# Edits to a minibinder for a PRC-barrel protein

The target is a PRC-barrel domain-containing protein from Candidatus Altarchaeales.

Target sequence: MTKYEIGRQIGNRKVITTSGEPVGQLYDLEMETNGKLNSLVILPDVNTKATFPKDDKGRFVIPYSMVNAIGQYIVIKA

Starting binder sequence: DEIVLASMPMAEADEFIAGLESPEKRAAAQEAIDYIREELGLKPQFILMHIRDDKKNNVIDVNIITYQRDENGKSLSMFEFRIPR

A model of the two together, with the target as the first chain:
């Protein structure tokens, strides 16, 4: 038995607000060529009450500065 | 310093990790990056790294999102490592 848990790949990470409200699933990242992350692109959940700026495909575009935590969920300030 | 959240090109990961103040976070993040690169054989262009010292459970929790975009589209993969302190 190893002294640590080996990393596991998990599916698309779910996005919630700090109050636990569902937002959607992480779909894409908008990054500069130097690796600077500008925004998360999120497929909205069908029953989300959240409102954020949308791209022309109806996806939420959320500034990186709104990310509070990454774990089992991606948590954004709302 | 409980939480580290940073994005970078994969090529800069080793230098970024070496600059972390916490020895436990350095060791855990390096183990995670080495696993992705060496054991999984992945060469993403960019990573988003979240490191948390989970003192309650005596582990360093490292979450890495790998990212690559080319003419065929985008590819994201998400990995969690829970590494004993």
């Amino acid at each position: 038995m190893t002294k640590y848990e080996i990393g596991r790949q998990i599916g698309n990470r779910k996005v919630i607000t700090t109050s636990g409200e569902p937002v959607g699933q992480l779909y894409d990242l908008e990054m500069e060529t130097n690796g600077k992350l500008n925004s998360l692109v999120i497929l909205p959940d069908v029953n989300t009450k959240a409102t954020f700026p949308k791209d022309d495909k109806g996806r939420f575009v959320i500034p990186y500065s709104m990310v509070n935590a990454i774990g089992q969920y991606i948590v954004i300030k709302a | 310093d409980e939480i580290v959240l940073a994005s970078m090109p994969m090529a800069e990961a080793d230098e970024f990790i070496a600059g972390l103040e916490s020895p436990e976070k350095r060791a855990a993040a390096q183990e995670a990056i080495d696993y992705i690169r060496e054991e999984l054989g992945l060469k993403p262009q960019f990573i988003l790294m979240h490191i948390r010292d989970d003192k309650k459970n005596n582990v360093i929790d490292v979450n890495i999102i790998t990212y690559q975009r080319d003419e065929n589209g985008k590819s994201l993969s998400m990995f969690e490592f829970r590494i004993p302190r």

Every structure and binding effect described here is a computational prediction rather than a measurement.

Step 1. With the starting binder as the parent sequence, is the S7L/E31H variant a weaker or stronger partner for the target? Prediction: Weaker, it appears. In binder strand 1, S7 hydrogen-bonds to the backbone of target G35 and L37, whereas leucine has no hydroxyl and rests against target M31. Binder position 31, in helix 2, touches target Y4 either way. The lost hydrogen bonds are a plausible cause, though the two edits are not tested separately. The parent sequence stays.

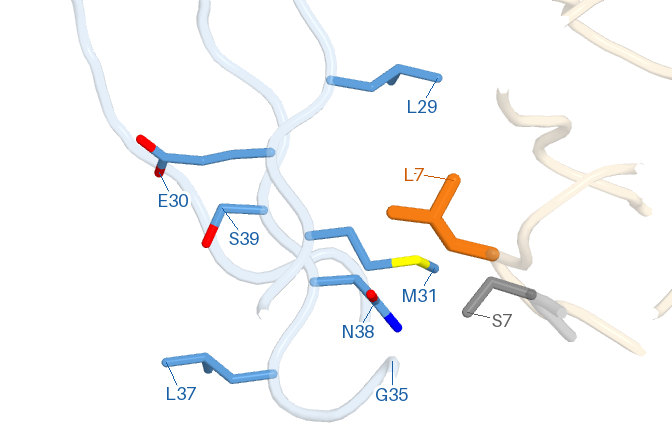
S7L is shown near target M31, G35 and L37, with the old side chain in gray, the new one in orange and target residues in blue. The close-ups each come from a single predicted structure, whose polar contacts are dashed; a bond that most other predictions lack is treated as absent in the text.

Step 2. Does H50N confer improved recognition of the target? Prediction: Yes, recognition improves. In binder strand 2, H50 lies against target A69 and I70 and hydrogen-bonds to the I70 backbone. Asparagine keeps both interactions with I70 while giving up A69, and binder N63 gains contact with target G71. The smaller amide may fit more comfortably beside this target strand while supplying the same bond. H50N joins the parent sequence.

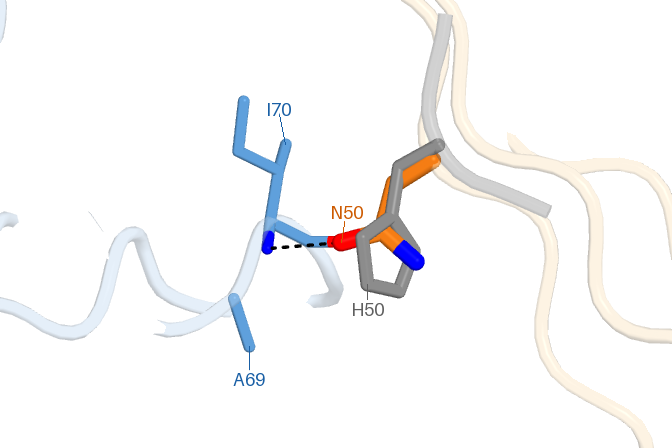
H50N is shown beside target A69 and I70.

Step 3. What's the effect of S7E with F46M on binding to the target? Prediction: Negative, and strongly so. Glutamate at binder position 7 touches target L37 and Y64 but lacks serine's bonds to the target backbone. In binder strand 2, F46 covers target M31, T33 and G35, and methionine loses T33. The binder also shifts on the target. Both edits may loosen its hold on the loop around target G35, and neither is kept.

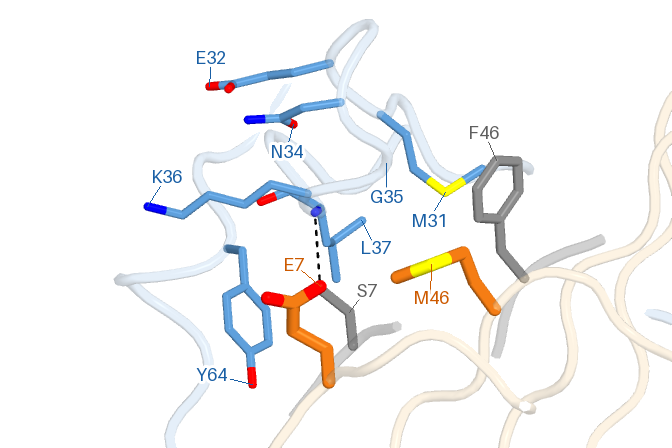
F46M and S7E are shown with target M31, G35, L37 and Y64.

Step 4. Is binding to the target preserved in the Y67F/R69M variant? Prediction: No, it's greatly reduced. In binder strand 3, Y67 hydrogen-bonds to target D28 and the backbone of target L29, while R69 forms a salt bridge with that same aspartate. The variant cannot be placed reliably on the target, so its contacts are unknown. Removing the hydroxyl and the positive charge together probably deprives target D28 of its polar partners. The parent sequence is unchanged.

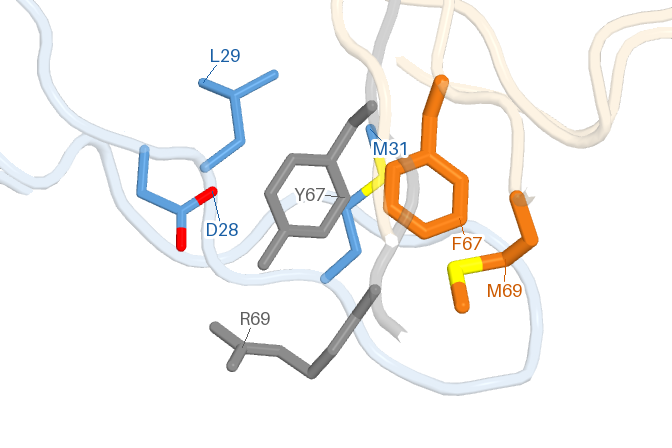
Y67F and R69M are shown with target D28, L29 and M31.

Step 5. Is the L48I/P84D variant a weaker or stronger partner for the target? Prediction: Much weaker, it appears. L48, in binder strand 2, sits among target L37, Y64 and I70, and P84, in binder strand 4, meets target Y4. No dependable bound arrangement emerges for the variant. Isoleucine branches closer to the backbone and may fit the hydrophobic patch poorly, or aspartate may be a poor neighbour for the tyrosine ring. Both edits are dropped.

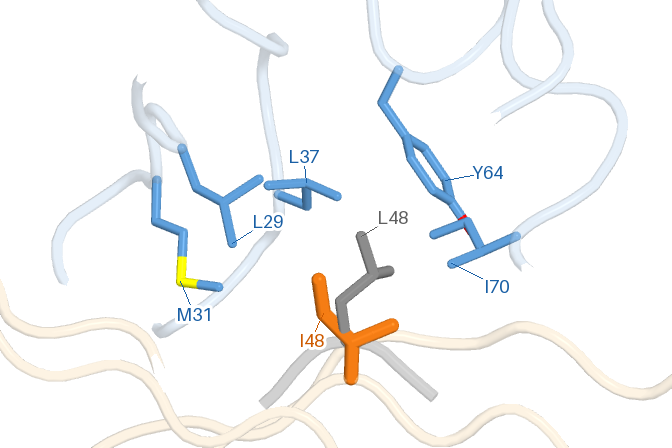
L48I is shown among target L29, M31, L37, Y64 and I70.

Step 6. Does E80F with R82Y confer improved recognition of the target? Prediction: Yes, recognition improves. In binder strand 4, E80 only grazes target I6 and G7. Phenylalanine settles against target E5, I6 and G7, and its backbone hydrogen-bonds to that of G7. At binder position 82, tyrosine gives up arginine's salt bridge to target E5 but retains the packing and backbone bond. A nonpolar ring at position 80 plausibly helps the two strands pair, although either edit could contribute. Both enter the parent sequence.

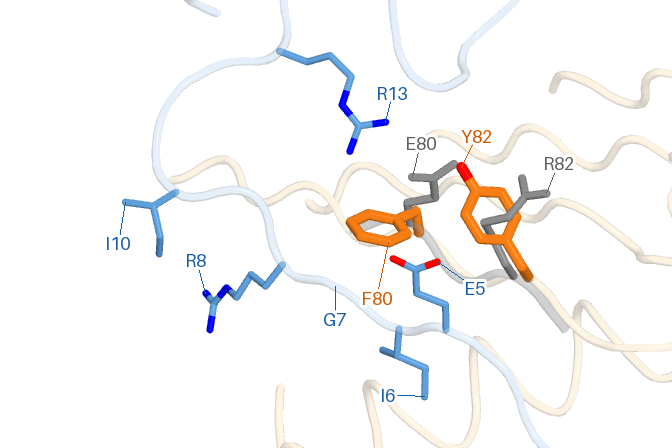
E80F and R82Y are shown along target E5, I6, G7 and R8.

Step 7. What's the effect of N63D with F80E on binding to the target? Prediction: Negative, by a wide margin. N63, in binder strand 3, hydrogen-bonds to target R13 and touches target I70 and G71, while binder F80 lies along target E5 to G7. The variant's position is too uncertain to assign new contacts. Replacing the ring with an acid near target E5 may undermine strand pairing, but N63D could share the blame. The parent sequence stands.

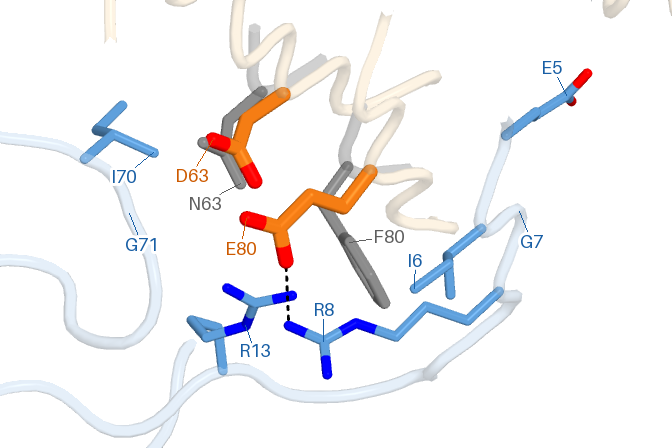
F80E and N63D are shown with target E5, I6, G7, R13 and I70.

Step 8. Is binding to the target preserved in the K74D/F80E variant? Prediction: No, it's sharply reduced. K74, in binder strand 4, hydrogen-bonds to the backbone of target Y27. Aspartate loses that bond and puts a negative charge beside target D28, which also loses its bond to binder Y67. Glutamate at binder position 80 only skims the target and no longer pairs with target G7. Charge repulsion and lost packing probably add up, and neither edit is retained.

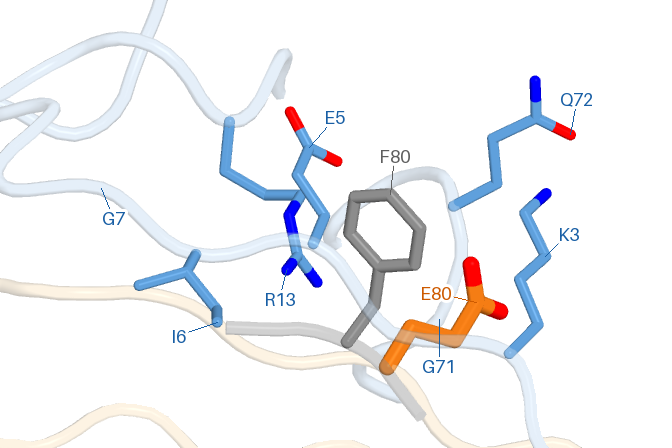
F80E is shown with target K3, E5, I6, G7, G71 and Q72.

Step 9. Is the P9T/Y67F variant a weaker or stronger partner for the target? Prediction: Far weaker, it appears. P9, in binder strand 1, touches target N34 and G35, while threonine reaches only N34. Phenylalanine at binder position 67 contacts target L29 and M31 but cannot make tyrosine's bonds to target D28 and L29. Binder N63 and K74 lose hydrogen bonds too. Together with step 4, this suggests that the tyrosine hydroxyl matters, though Y67F is never tried alone. The parent sequence stays.

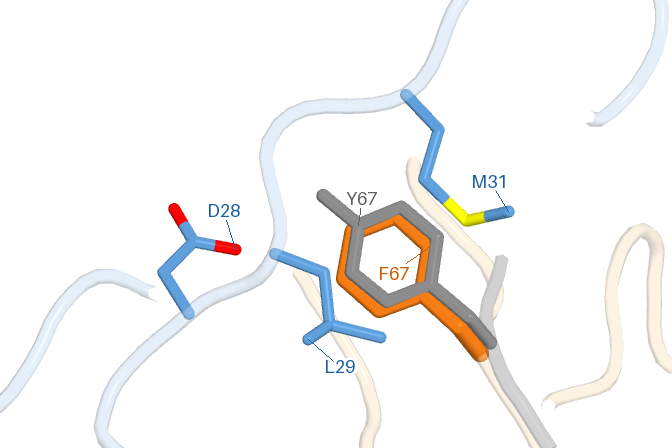
Y67F is shown beside target D28, L29 and M31.

Step 10. Does P9Q with F81W confer improved recognition of the target? Prediction: No; recognition is about the same. Glutamine at binder position 9 keeps contact with target N34, loses target G35 and adds a hydrogen bond to the target T33 backbone. Binder M8 gains a backbone bond with target G35. At position 81 in binder strand 4, either ring rests on target I6. The added bonds bring no clear benefit, which the contacts do not explain. Neither edit is carried forward.

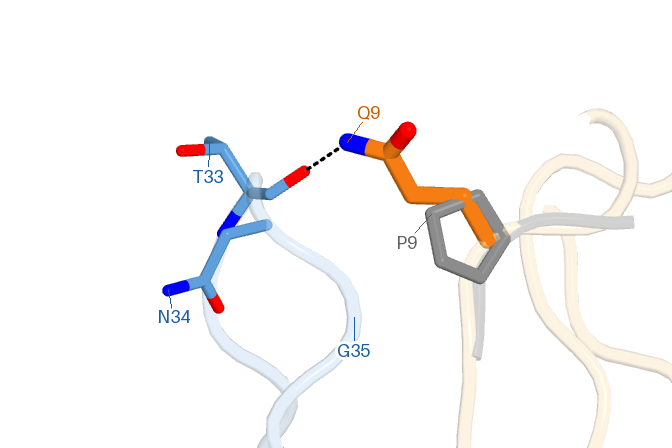
P9Q is shown next to target T33, N34 and G35.

Step 11. What's the effect of L76M with M78S on binding to the target? Prediction: Positive. In binder strand 4, L76 contacts target L26, D28 and L29, and methionine extends this to target Y27. Serine at binder position 78 keeps the backbone bond with target Q9 but gives up packing against target R13. The flexible methionine may follow the surface better, and the small serine may leave that arginine more room, but their shares cannot be separated. Both join the parent sequence.

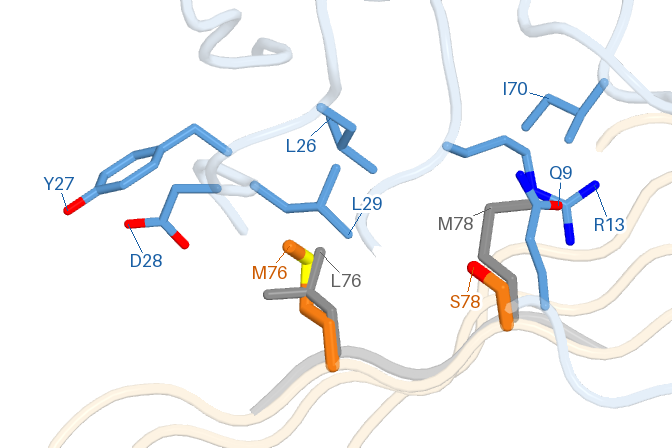
L76M and M78S are shown with target Q9, R13 and L26 to L29.

Step 12. Is binding to the target preserved in the M8S/P84S variant? Prediction: No, it's greatly reduced. M8, in binder strand 1, only brushes target G35, and serine makes no lasting contact. Binder P84 rests on target K3 and Y4, which serine hardly reaches. Binder L5, N63 and K74 lose hydrogen bonds, although binder I65 and F79 gain contacts. Proline's rigid, nonpolar ring may secure the end of strand 4, consistent with step 5, but an indirect effect of M8S is also possible. Both edits are discarded.

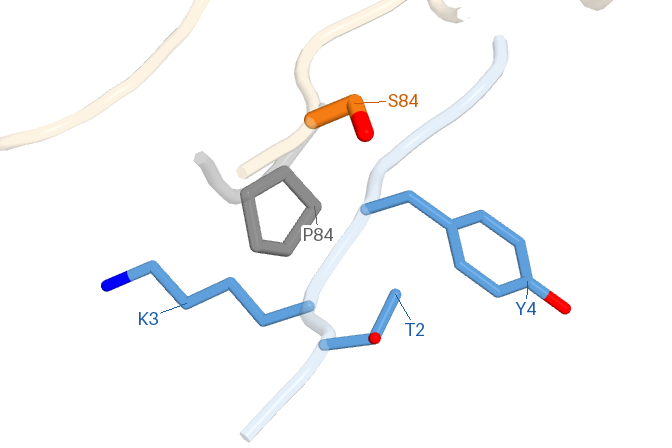
P84S is shown beside target T2, K3 and Y4.

Step 13. Is the S77D variant a weaker or stronger partner for the target? Prediction: Apparently neither. In binder strand 4, S77 hydrogen-bonds to target R8, and aspartate makes a salt bridge instead. Elsewhere, binder L5 loses its backbone bond to target Y64. The arginine seems to accept either partner, perhaps because the cost of stripping water from a charge offsets the attraction. The parent sequence keeps serine.

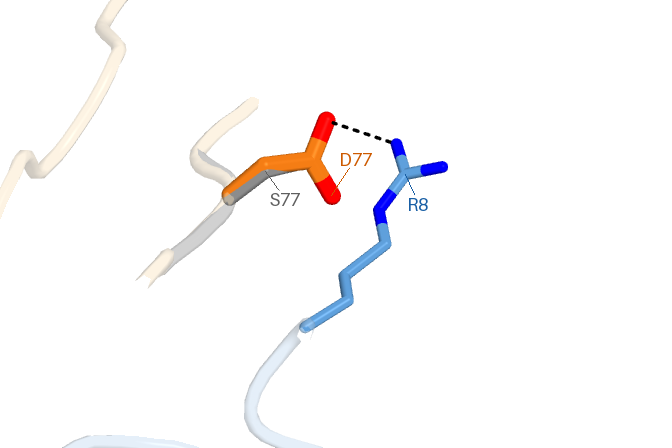
S77D is shown with target R8.

Step 14. Does M76Y with F80R confer improved recognition of the target? Prediction: No, recognition worsens greatly. Binder M76 spans target L26 to L29, whereas tyrosine touches target N12 and L26. Arginine at binder position 80 leaves target I6 and G7 for target G71 and Q72, losing the backbone pairing. Tyrosine may be too bulky for its site, and arginine, like glutamate, seems a poor substitute for the nonpolar ring. Neither edit is kept.

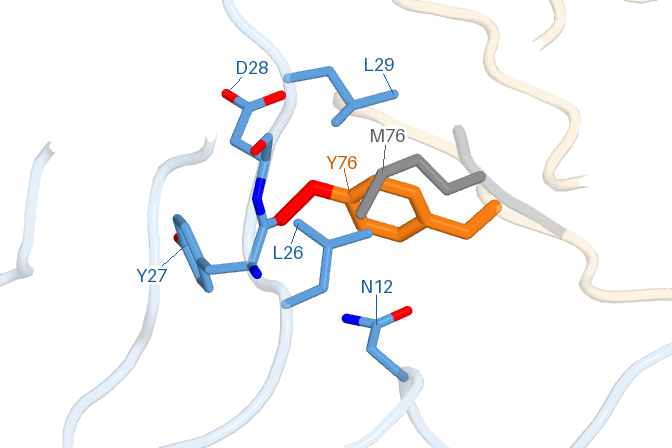
M76Y is shown with target N12 and L26 to L29.

Step 15. What's the effect of N63D with Y82H on binding to the target? Prediction: Negative, and markedly so. At binder position 63, the hydrogen bond to target R13 becomes a salt bridge, and packing continues against target I70 and G71, though no longer against R13. Histidine at binder position 82 keeps tyrosine's contacts with target E5 and adds a hydrogen bond. These mostly favorable-looking contacts do not account for the decline. The parent sequence is unchanged.

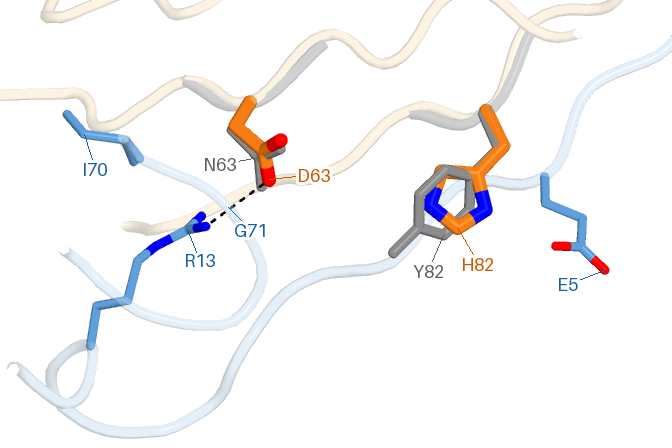
N63D and Y82H are shown with target E5, R13, I70 and G71.

Step 16. Is binding to the target preserved in the F46D variant? Prediction: No, it's reduced. Binder F46 lies across target M31, T33 and G35, while aspartate reaches only M31. A new backbone bond between binder M8 and target G35 does not make up the difference. This single edit suggests that the target loop prefers a broad nonpolar face to a short, charged side chain. The parent sequence retains F46.

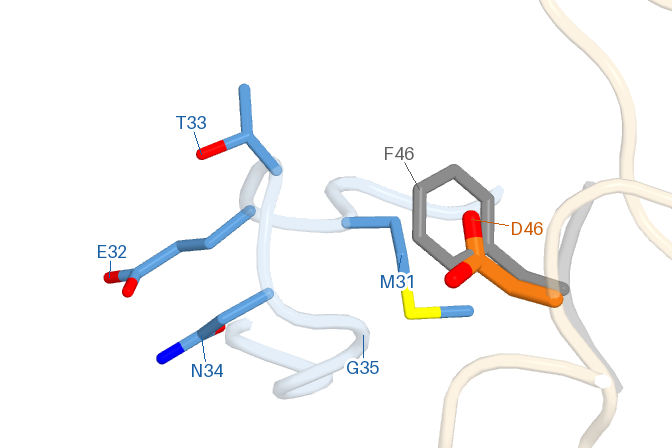
F46D is shown beside target M31 to G35.

Step 17. Is the N50T variant a weaker or stronger partner for the target? Prediction: Much weaker, it appears. Binder N50 hydrogen-bonds to the backbone of target I70, a residue that threonine scarcely touches. Binder L48 also loses contact with target Y64, and binder F79 loses its bond to target R13. Since histidine and asparagine both make the bond to target I70, threonine probably lacks the reach. The edit is dropped.

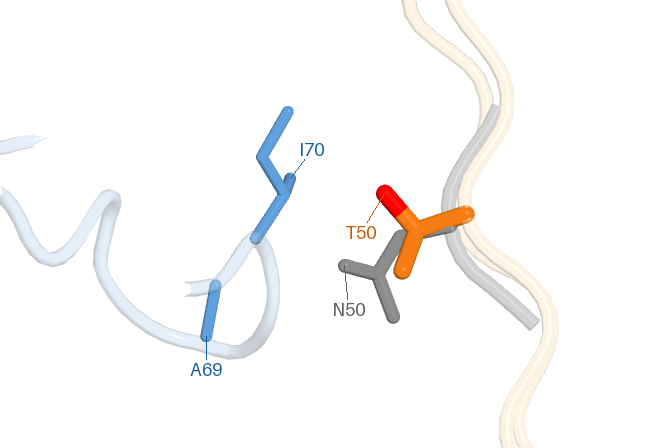
N50T is shown beside target A69 and I70.

The best design overall is the parent sequence established in step 11. It carries H50N, L76M, M78S, E80F and R82Y, has a confidently modelled interface, and is predicted to be a far better partner than the starting binder.

Final binder sequence: DEIVLASMPMAEADEFIAGLESPEKRAAAQEAIDYIREELGLKPQFILMNIRDDKKNNVIDVNIITYQRDENGKSMSSFFFYIPR

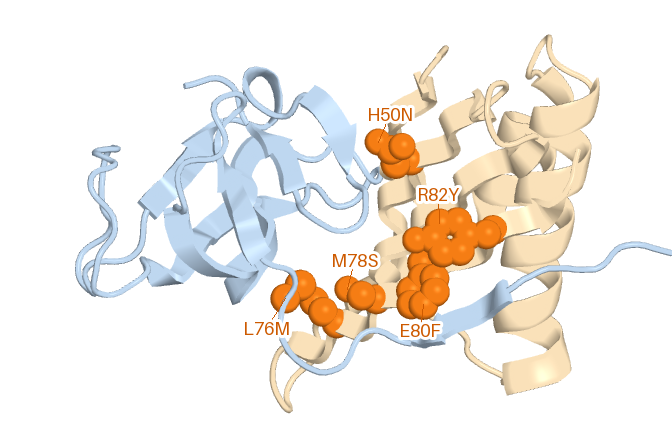
The whole final complex is shown with the target in pale blue, the binder in pale orange and the side chains that differ from the start as orange spheres.

The predictions favor a binder whose strand 4 pairs with the target backbone at E5, G7 and Q9. Along that binder strand, they prefer flexible methionine at 76, small serine at 78, aromatic rings at 80 and 82, and proline at 84, although these preferences all come from paired edits. Binder F46 and L48 supply nonpolar cover for the patch around target M31, L37, Y64 and I70.

They also favor polar side chains that reach the target backbone: serine at binder position 7, tyrosine at 67, lysine at 74 and, most clearly, asparagine at 50. Binder Y67 and R69 give target D28 a hydroxyl and a positive charge, while neutral binder N63 partners target R13. Binder positions 9, 77 and 81 appear to allow some variation.

The predictions argue most directly against threonine at binder position 50 and aspartate at 46. With less certainty about each individual edit, they also discourage a charge at binder position 80, an acid at 63 or 74, a bulky ring at 76, and removal of the hydroxyl at 7 or 67.